Designing a nanobody against a FeoA domain protein from Thermodesulforhabdus norvegica

This site on the FeoA domain-containing protein of Thermodesulforhabdus norvegica poses a mixed chemical problem. Aromatic and aliphatic side chains lie beside arginines, glutamates and exposed backbone, so a binder has to cover greasy surface while leaving polar groups with partners.

The target sequence is: MLMKDDNPKCGLFYESRGGSTSGREEVIPLSETKPGDQVRLVRLDGGRLMCARLAHMGLYPGVQVTVVSGGRGAPVIVRKGHSTISIGRGMSRKILVQKLNPS

The starting nanobody is: QVQLQESGGGLVQTGGSLRLSCKASGRTDGIVAMAWSRQAPGKQREFVASIYYHAGITYYSGSVKGRFTVSRDNAKETVYLQMNDLKPEDSAVYYCAALVIEREGGKLYLTTYWGRGTQVTVSS

Residues are numbered sequentially along each chain, without an antibody numbering scheme. All structures and binding outcomes here are computed predictions, not measurements.

At the start, the binder's CDR3 runs along the target's Arg24 to Val27, while CDR2 lies near the target's Leu44 and Tyr60 to Gly62. Each variant is built on the running best and compared with it.

The first variant has valine in place of Ala97, glycine in place of Leu99 and aspartate in place of Glu104, all in CDR3, and it ranks better. Val97 keeps the contact with the target's Phe13, which Gly99 largely gives up. The shorter Asp104 retains the salt bridge to the target's Arg24 and also rests against that side chain. The credit cannot be divided, and all three pass into the running best.

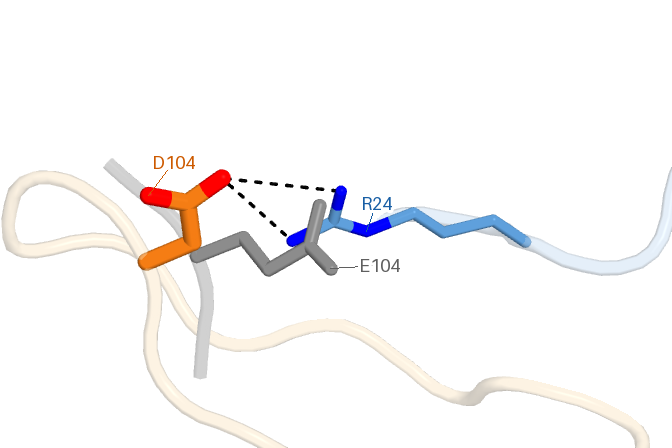
Aspartate in place of Glu104 beside the target's Arg24, with the old side chain gray, the new one orange and target residues blue. Only one of the repeated predictions is pictured each time, with dashes for its possible hydrogen bonds; some don't hold up in repeat predictions, and the text doesn't count them.

Asparagine in place of Gly30, in CDR1, leaves the ranking about the same. Glycine has no steady contact, and the new amide only grazes the target's Arg43, perhaps too lightly to matter. The substitution is not kept.

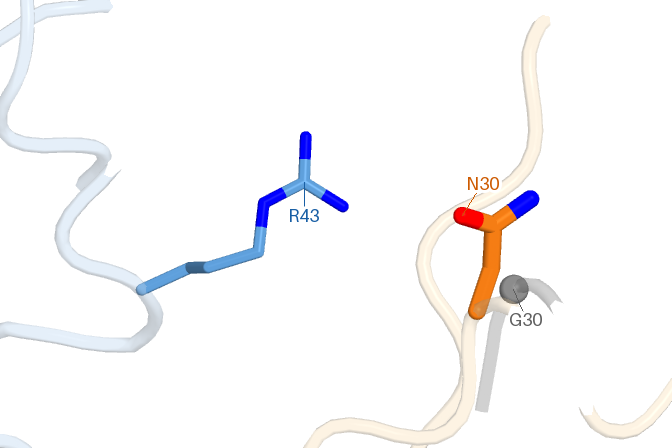
Asparagine in place of Gly30, with the target's Arg43.

With alanine in place of Val97, tyrosine in place of Leu108 and phenylalanine in place of Tyr109, the modelled interaction gets weaker. Tyr108 keeps the backbone hydrogen bond to the target's Val27 but loses leucine's nonpolar contact with it. Ala97 still meets the target's Phe13, and Phe109 still covers the target's Arg24 to Glu26. Small losses of greasy surface may add up, but no single cause is isolated.

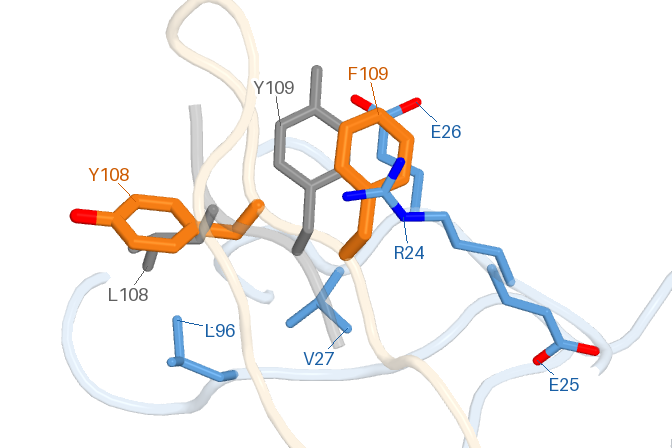
Phenylalanine in place of Tyr109 and tyrosine in place of Leu108, with the target's Arg24 to Val27 and Leu96.

A variant combining phenylalanine in place of Tyr52, alanine in place of Asp104 and glycine in place of Leu110 ranks worse. In CDR2, Phe52 preserves tyrosine's contacts with the target's Leu12, Pro61 and Gly62. The clearer losses are in CDR3: Ala104 cannot form the salt bridge to the target's Arg24, and Gly110 has no side chain to reach the target's Leu12 and Gln98.

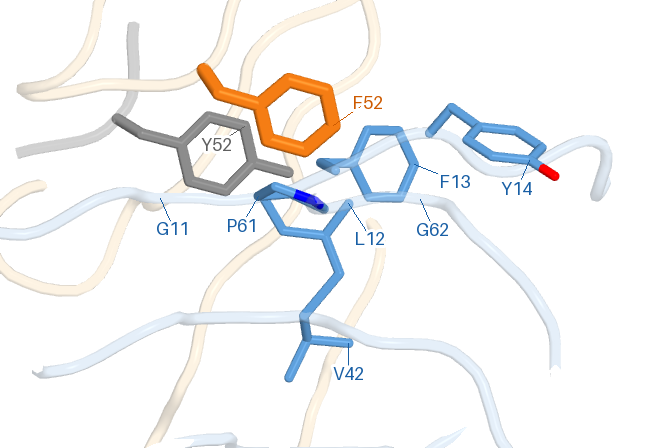
Phenylalanine in place of Tyr52, with the target's Gly11 to Tyr14, Pro61 and Gly62.

Leucine in place of Val32, proline in place of Tyr52 and phenylalanine in place of Tyr109 give a variant predicted to bind more weakly. Leu32 extends its reach from the target's Arg43 to Gly11 and Val42, and Phe109 keeps the old contacts. Pro52, however, loses the ring's hold on the target's Leu12, Pro61 and Gly62. The binder moves, and its His54 leaves the target's Leu44, suggesting a loosened CDR2.

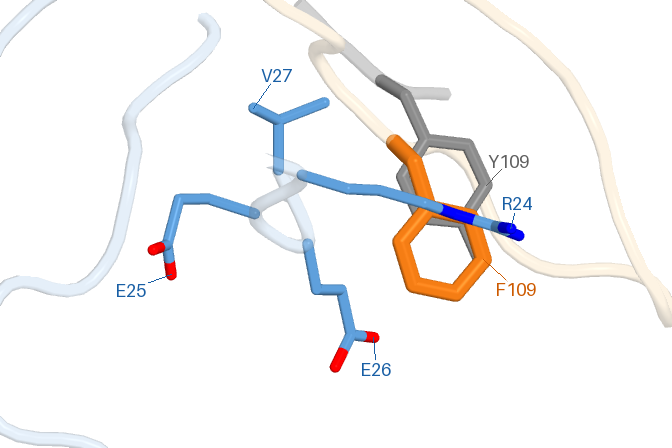
Phenylalanine in place of Tyr109, with the target's Arg24 to Val27.

Glutamine in place of Leu110, on its own, ranks worse. The backbone hydrogen bond to the target's Glu25 survives, but the side chain trades the target's Leu12 and Gln98 for Val42. The binder repositions, drawing its Tyr52 off the target's Pro61 and Gly62. A polar amide seems a poor replacement for leucine among these largely nonpolar neighbours.

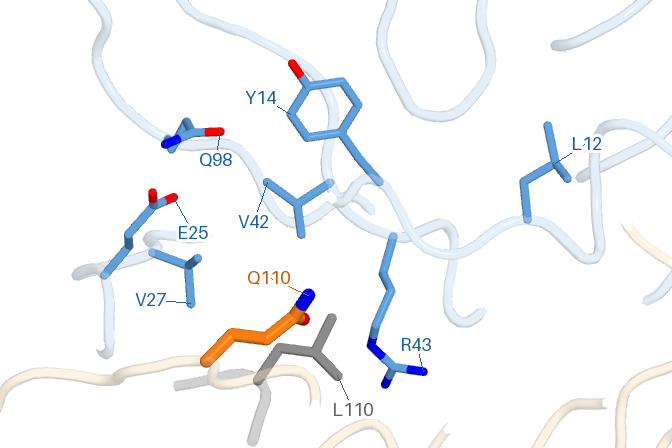
Glutamine in place of Leu110, with target residues including Leu12, Glu25, Val42 and Gln98.

The next variant carries leucine in place of Gly99, phenylalanine in place of Leu108 and arginine in place of Thr111, and it ranks far worse. The old residues sit by the target's Phe13, Val27 and Arg24, respectively. The new complex cannot be placed reliably, so its contacts offer no explanation. Added bulk, or a positive charge near the target's Arg24, are only guesses.

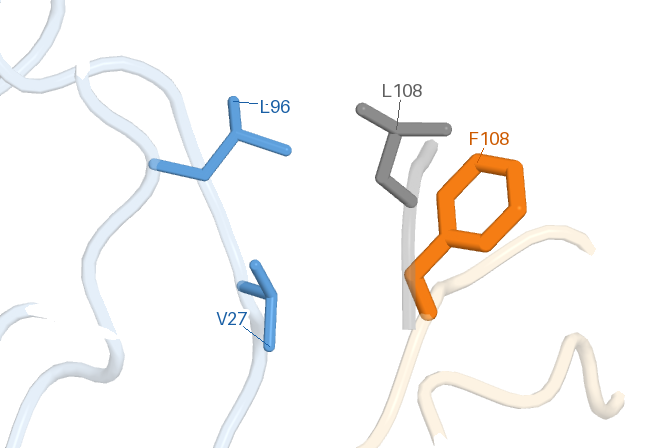
Phenylalanine in place of Leu108, with the target's Val27 and Leu96.

The modelled interaction weakens with histidine in place of Tyr52, threonine in place of Tyr109 and glutamine in place of Thr112. His52 no longer reaches the target's Gly62, and Thr109 loses most of the broad contact with the target's Arg24 to Glu26. Gln112 exchanges a backbone hydrogen bond with the target's Gly23 for contacts at Leu12 and Phe13, which apparently do not compensate.

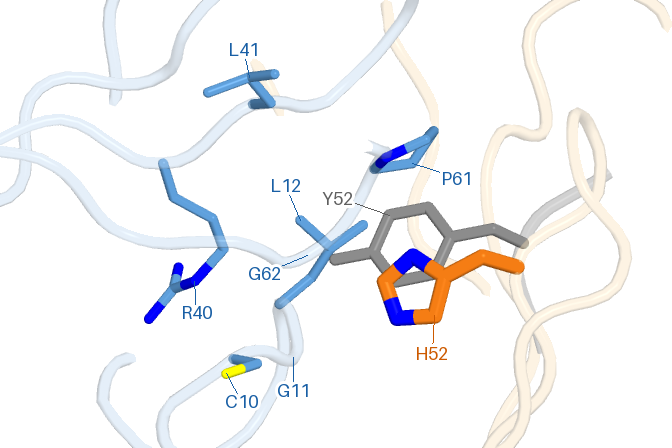
Histidine in place of Tyr52, with target residues including Leu12, Pro61 and Gly62.

Glutamine in place of His54, in CDR2, is predicted to bind more tightly. Histidine lies against the target's Leu44, Cys51 and Pro61. Glutamine gives up Cys51, keeps the others and adds a hydrogen bond to the backbone of Leu44. Its flexible amide probably reaches that backbone more readily than a ring can. This variant becomes the running best.

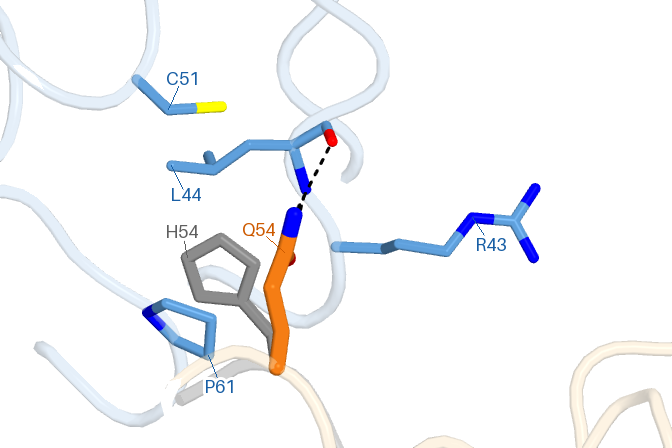
Glutamine in place of His54, with the target's Arg43, Leu44, Cys51 and Pro61.

Serine in place of Val97, arginine in place of Ile101 and methionine in place of Leu110 together rank far worse. Ser97 scarcely reaches the target's Phe13. Arg101 trades contact with the target's Arg43 for a salt bridge to Asp45, while Met110 moves from the target's Leu12 toward Val27, Val42 and Arg43. The binder is displaced and its Gln54 loses the backbone hydrogen bond, so the new charge pairing seems to come at too high a price.

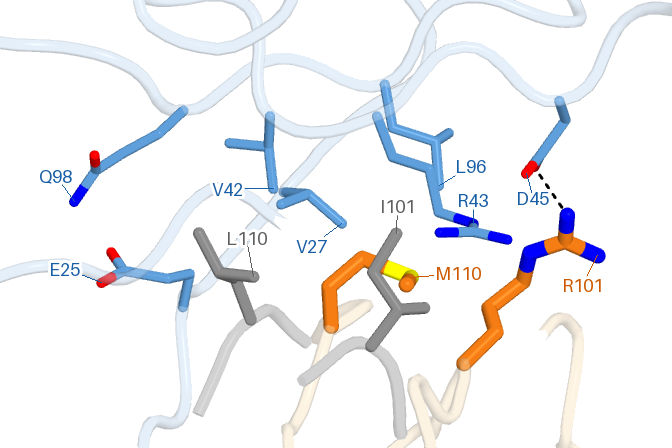
Methionine in place of Leu110 and arginine in place of Ile101, with target residues including Val27, Val42, Arg43 and Asp45.

With asparagine in place of Gly30, isoleucine in place of Ala33 and asparagine in place of Ile57, the modelled interaction gets stronger. Asn30 now hydrogen-bonds to the target's Arg43. Ile33 keeps the target's Phe13 and exchanges Leu12 for Gly11. Asn57 stays against the target's Tyr60 and bonds to the backbone of Pro61, a partner the binder's Tyr59 gives up. As the binder resettles, its framework Phe47 meets the target's Pro8 and Leu12. Asn30 alone made little difference earlier, so any benefit from it may depend on this setting. All three join the running best.

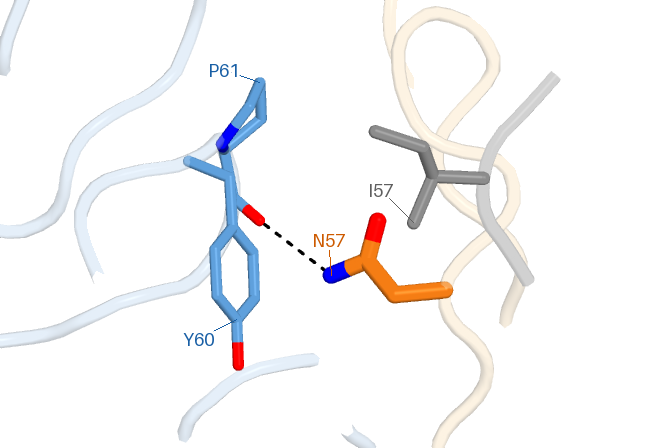
Asparagine in place of Ile57, with the target's Tyr60 and Pro61.

A variant with serine in place of Tyr52, methionine in place of Ile101 and histidine in place of Tyr109 ranks far worse. Ser52 loses tyrosine's hydrogen bond to the backbone of the target's Cys10 and its contacts with Pro61 and Gly62. Met101 leaves the target's Arg43 for Leu96. His109 keeps the old contacts and adds a hydrogen bond to the target's Arg24, making the other changes likelier causes.

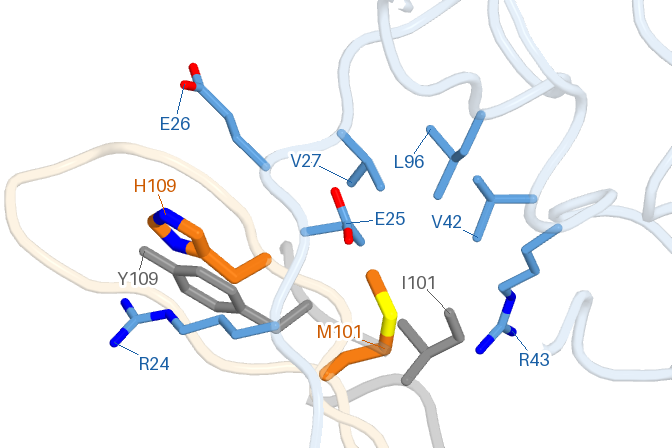
Histidine in place of Tyr109 and methionine in place of Ile101, with target residues including Arg24 to Glu26, Arg43 and Leu96.

Predicted binding is much weaker with leucine in place of Ile101, glycine in place of Tyr109 and tyrosine in place of Leu110. Leu101 still meets the target's Arg43, but Gly109 leaves the target's Arg24 to Glu26 mostly uncovered. Tyr110 swaps the target's Phe13 for Leu12, Glu25 and Val27. CDR1 also loses contacts, suggesting that the disturbance spreads beyond CDR3.

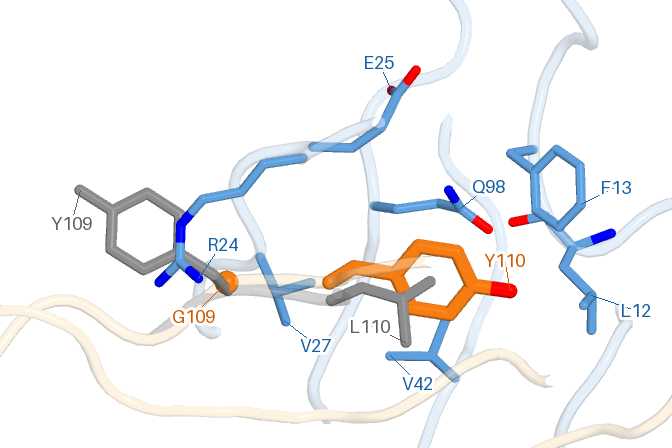
Tyrosine in place of Leu110 and glycine in place of Tyr109, with target residues including Leu12, Phe13, Arg24, Glu25 and Val27.

Proline in place of Tyr59, glutamate in place of Leu108 and threonine in place of Tyr109 make a variant that ranks far worse. Pro59 abandons the target's Asp5, Cys10 and Gly11, and Thr109 retains only the target's Arg24. Glu108 gains a salt bridge to the target's Arg43 but loses nonpolar contact with Val27 and Leu96. The binder shifts, and the charge pair apparently cannot offset the lost surface.

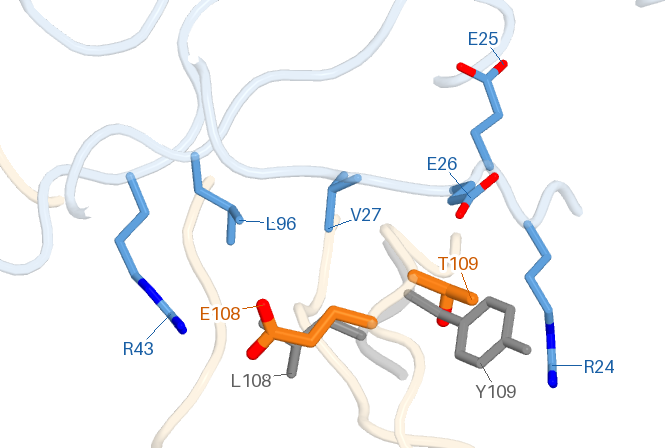
Glutamate in place of Leu108 and threonine in place of Tyr109, with the target's Arg24 to Val27, Arg43 and Leu96.

The modelled interaction gets weaker with proline in place of Ile33, valine in place of Asp104 and phenylalanine in place of Tyr109. Pro33 keeps the target's Phe13 but loses Gly11, and the uncharged Val104 forfeits the salt bridge to the target's Arg24. Phe109 again matches tyrosine's contacts, though it is never tested alone and the hydroxyl's value remains unsettled.

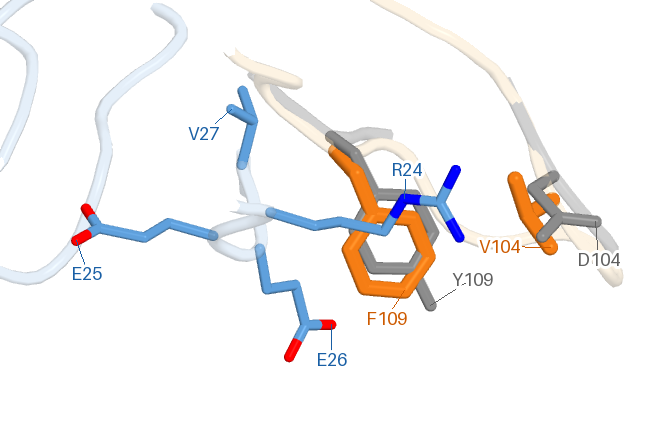
Phenylalanine in place of Tyr109 and valine in place of Asp104, with the target's Arg24 to Val27.

Tyrosine in place of Leu110, by itself, ranks far worse. Local contacts do not explain this, since both residues touch the target's Phe13 and bond to the backbone of Glu25. Farther away, the binder's Ser50 and Tyr52 lose their hydrogen bonds to the backbone of the target's Gly11 and Cys10. The larger ring may disturb how that stretch is seated.

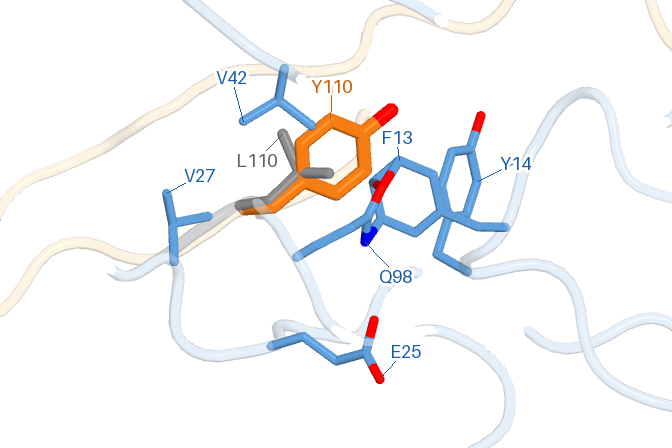
Tyrosine in place of Leu110, with target residues including Phe13, Tyr14 and Glu25.

Tyrosine in place of Leu108 leaves predicted binding essentially unchanged. The residue keeps its backbone hydrogen bond to the target's Val27 and its contact with Leu96, but no longer leans on Val27. The binder adjusts, gaining some contacts and losing others, and the substitution is not kept.

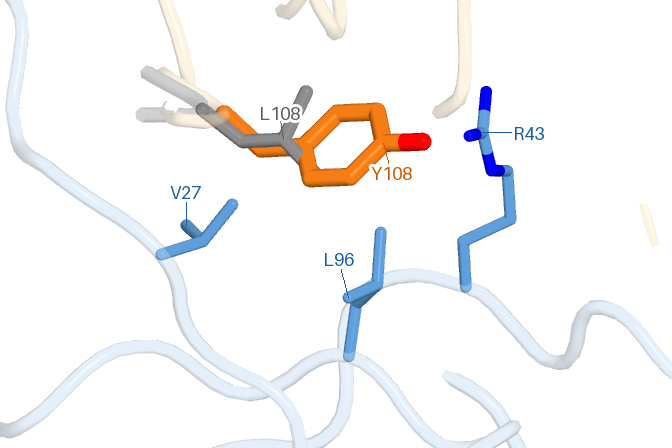
Tyrosine in place of Leu108, with the target's Val27, Arg43 and Leu96.

The best design overall carries Asn30, Ile33, Gln54, Asn57, Val97, Gly99 and Asp104. It ranks far better than the starting nanobody, and its interface is predicted with confidence.

Its sequence is: QVQLQESGGGLVQTGGSLRLSCKASGRTDNIVIMAWSRQAPGKQREFVASIYYQAGNTYYSGSVKGRFTVSRDNAKETVYLQMNDLKPEDSAVYYCVAGVIERDGGKLYLTTYWGRGTQVTVSS

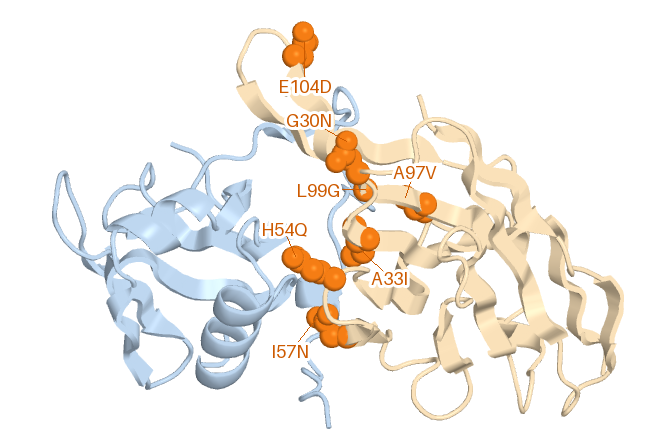
The final complex, with the target pale blue, the binder pale orange and side chains that differ from the start as orange spheres.

For this target, the predictions favor a CDR3 that pairs backbone to backbone with the target's Gly23, Glu25 and Val27. On the binder they favor an aromatic ring at 109, leucine at 110 and an acid at 104 facing the target's Arg24, while 108 accepts leucine or tyrosine. The binder's Ile33 and Val97 give nonpolar cover to the target's Phe13, and its Val32 and Ile101 flank the target's Arg43. In CDR2, the predictions favor tyrosines at 52 and 59 and amides at 54 and 57 that reach exposed target backbone.

The clearest things to avoid are glutamine and tyrosine at binder position 110, each predicted to weaken binding on its own. Evidence from combined substitutions also argues against shrinking the binder's aromatic residues, removing the charge at 104, or buying a new salt bridge at the cost of nonpolar contact.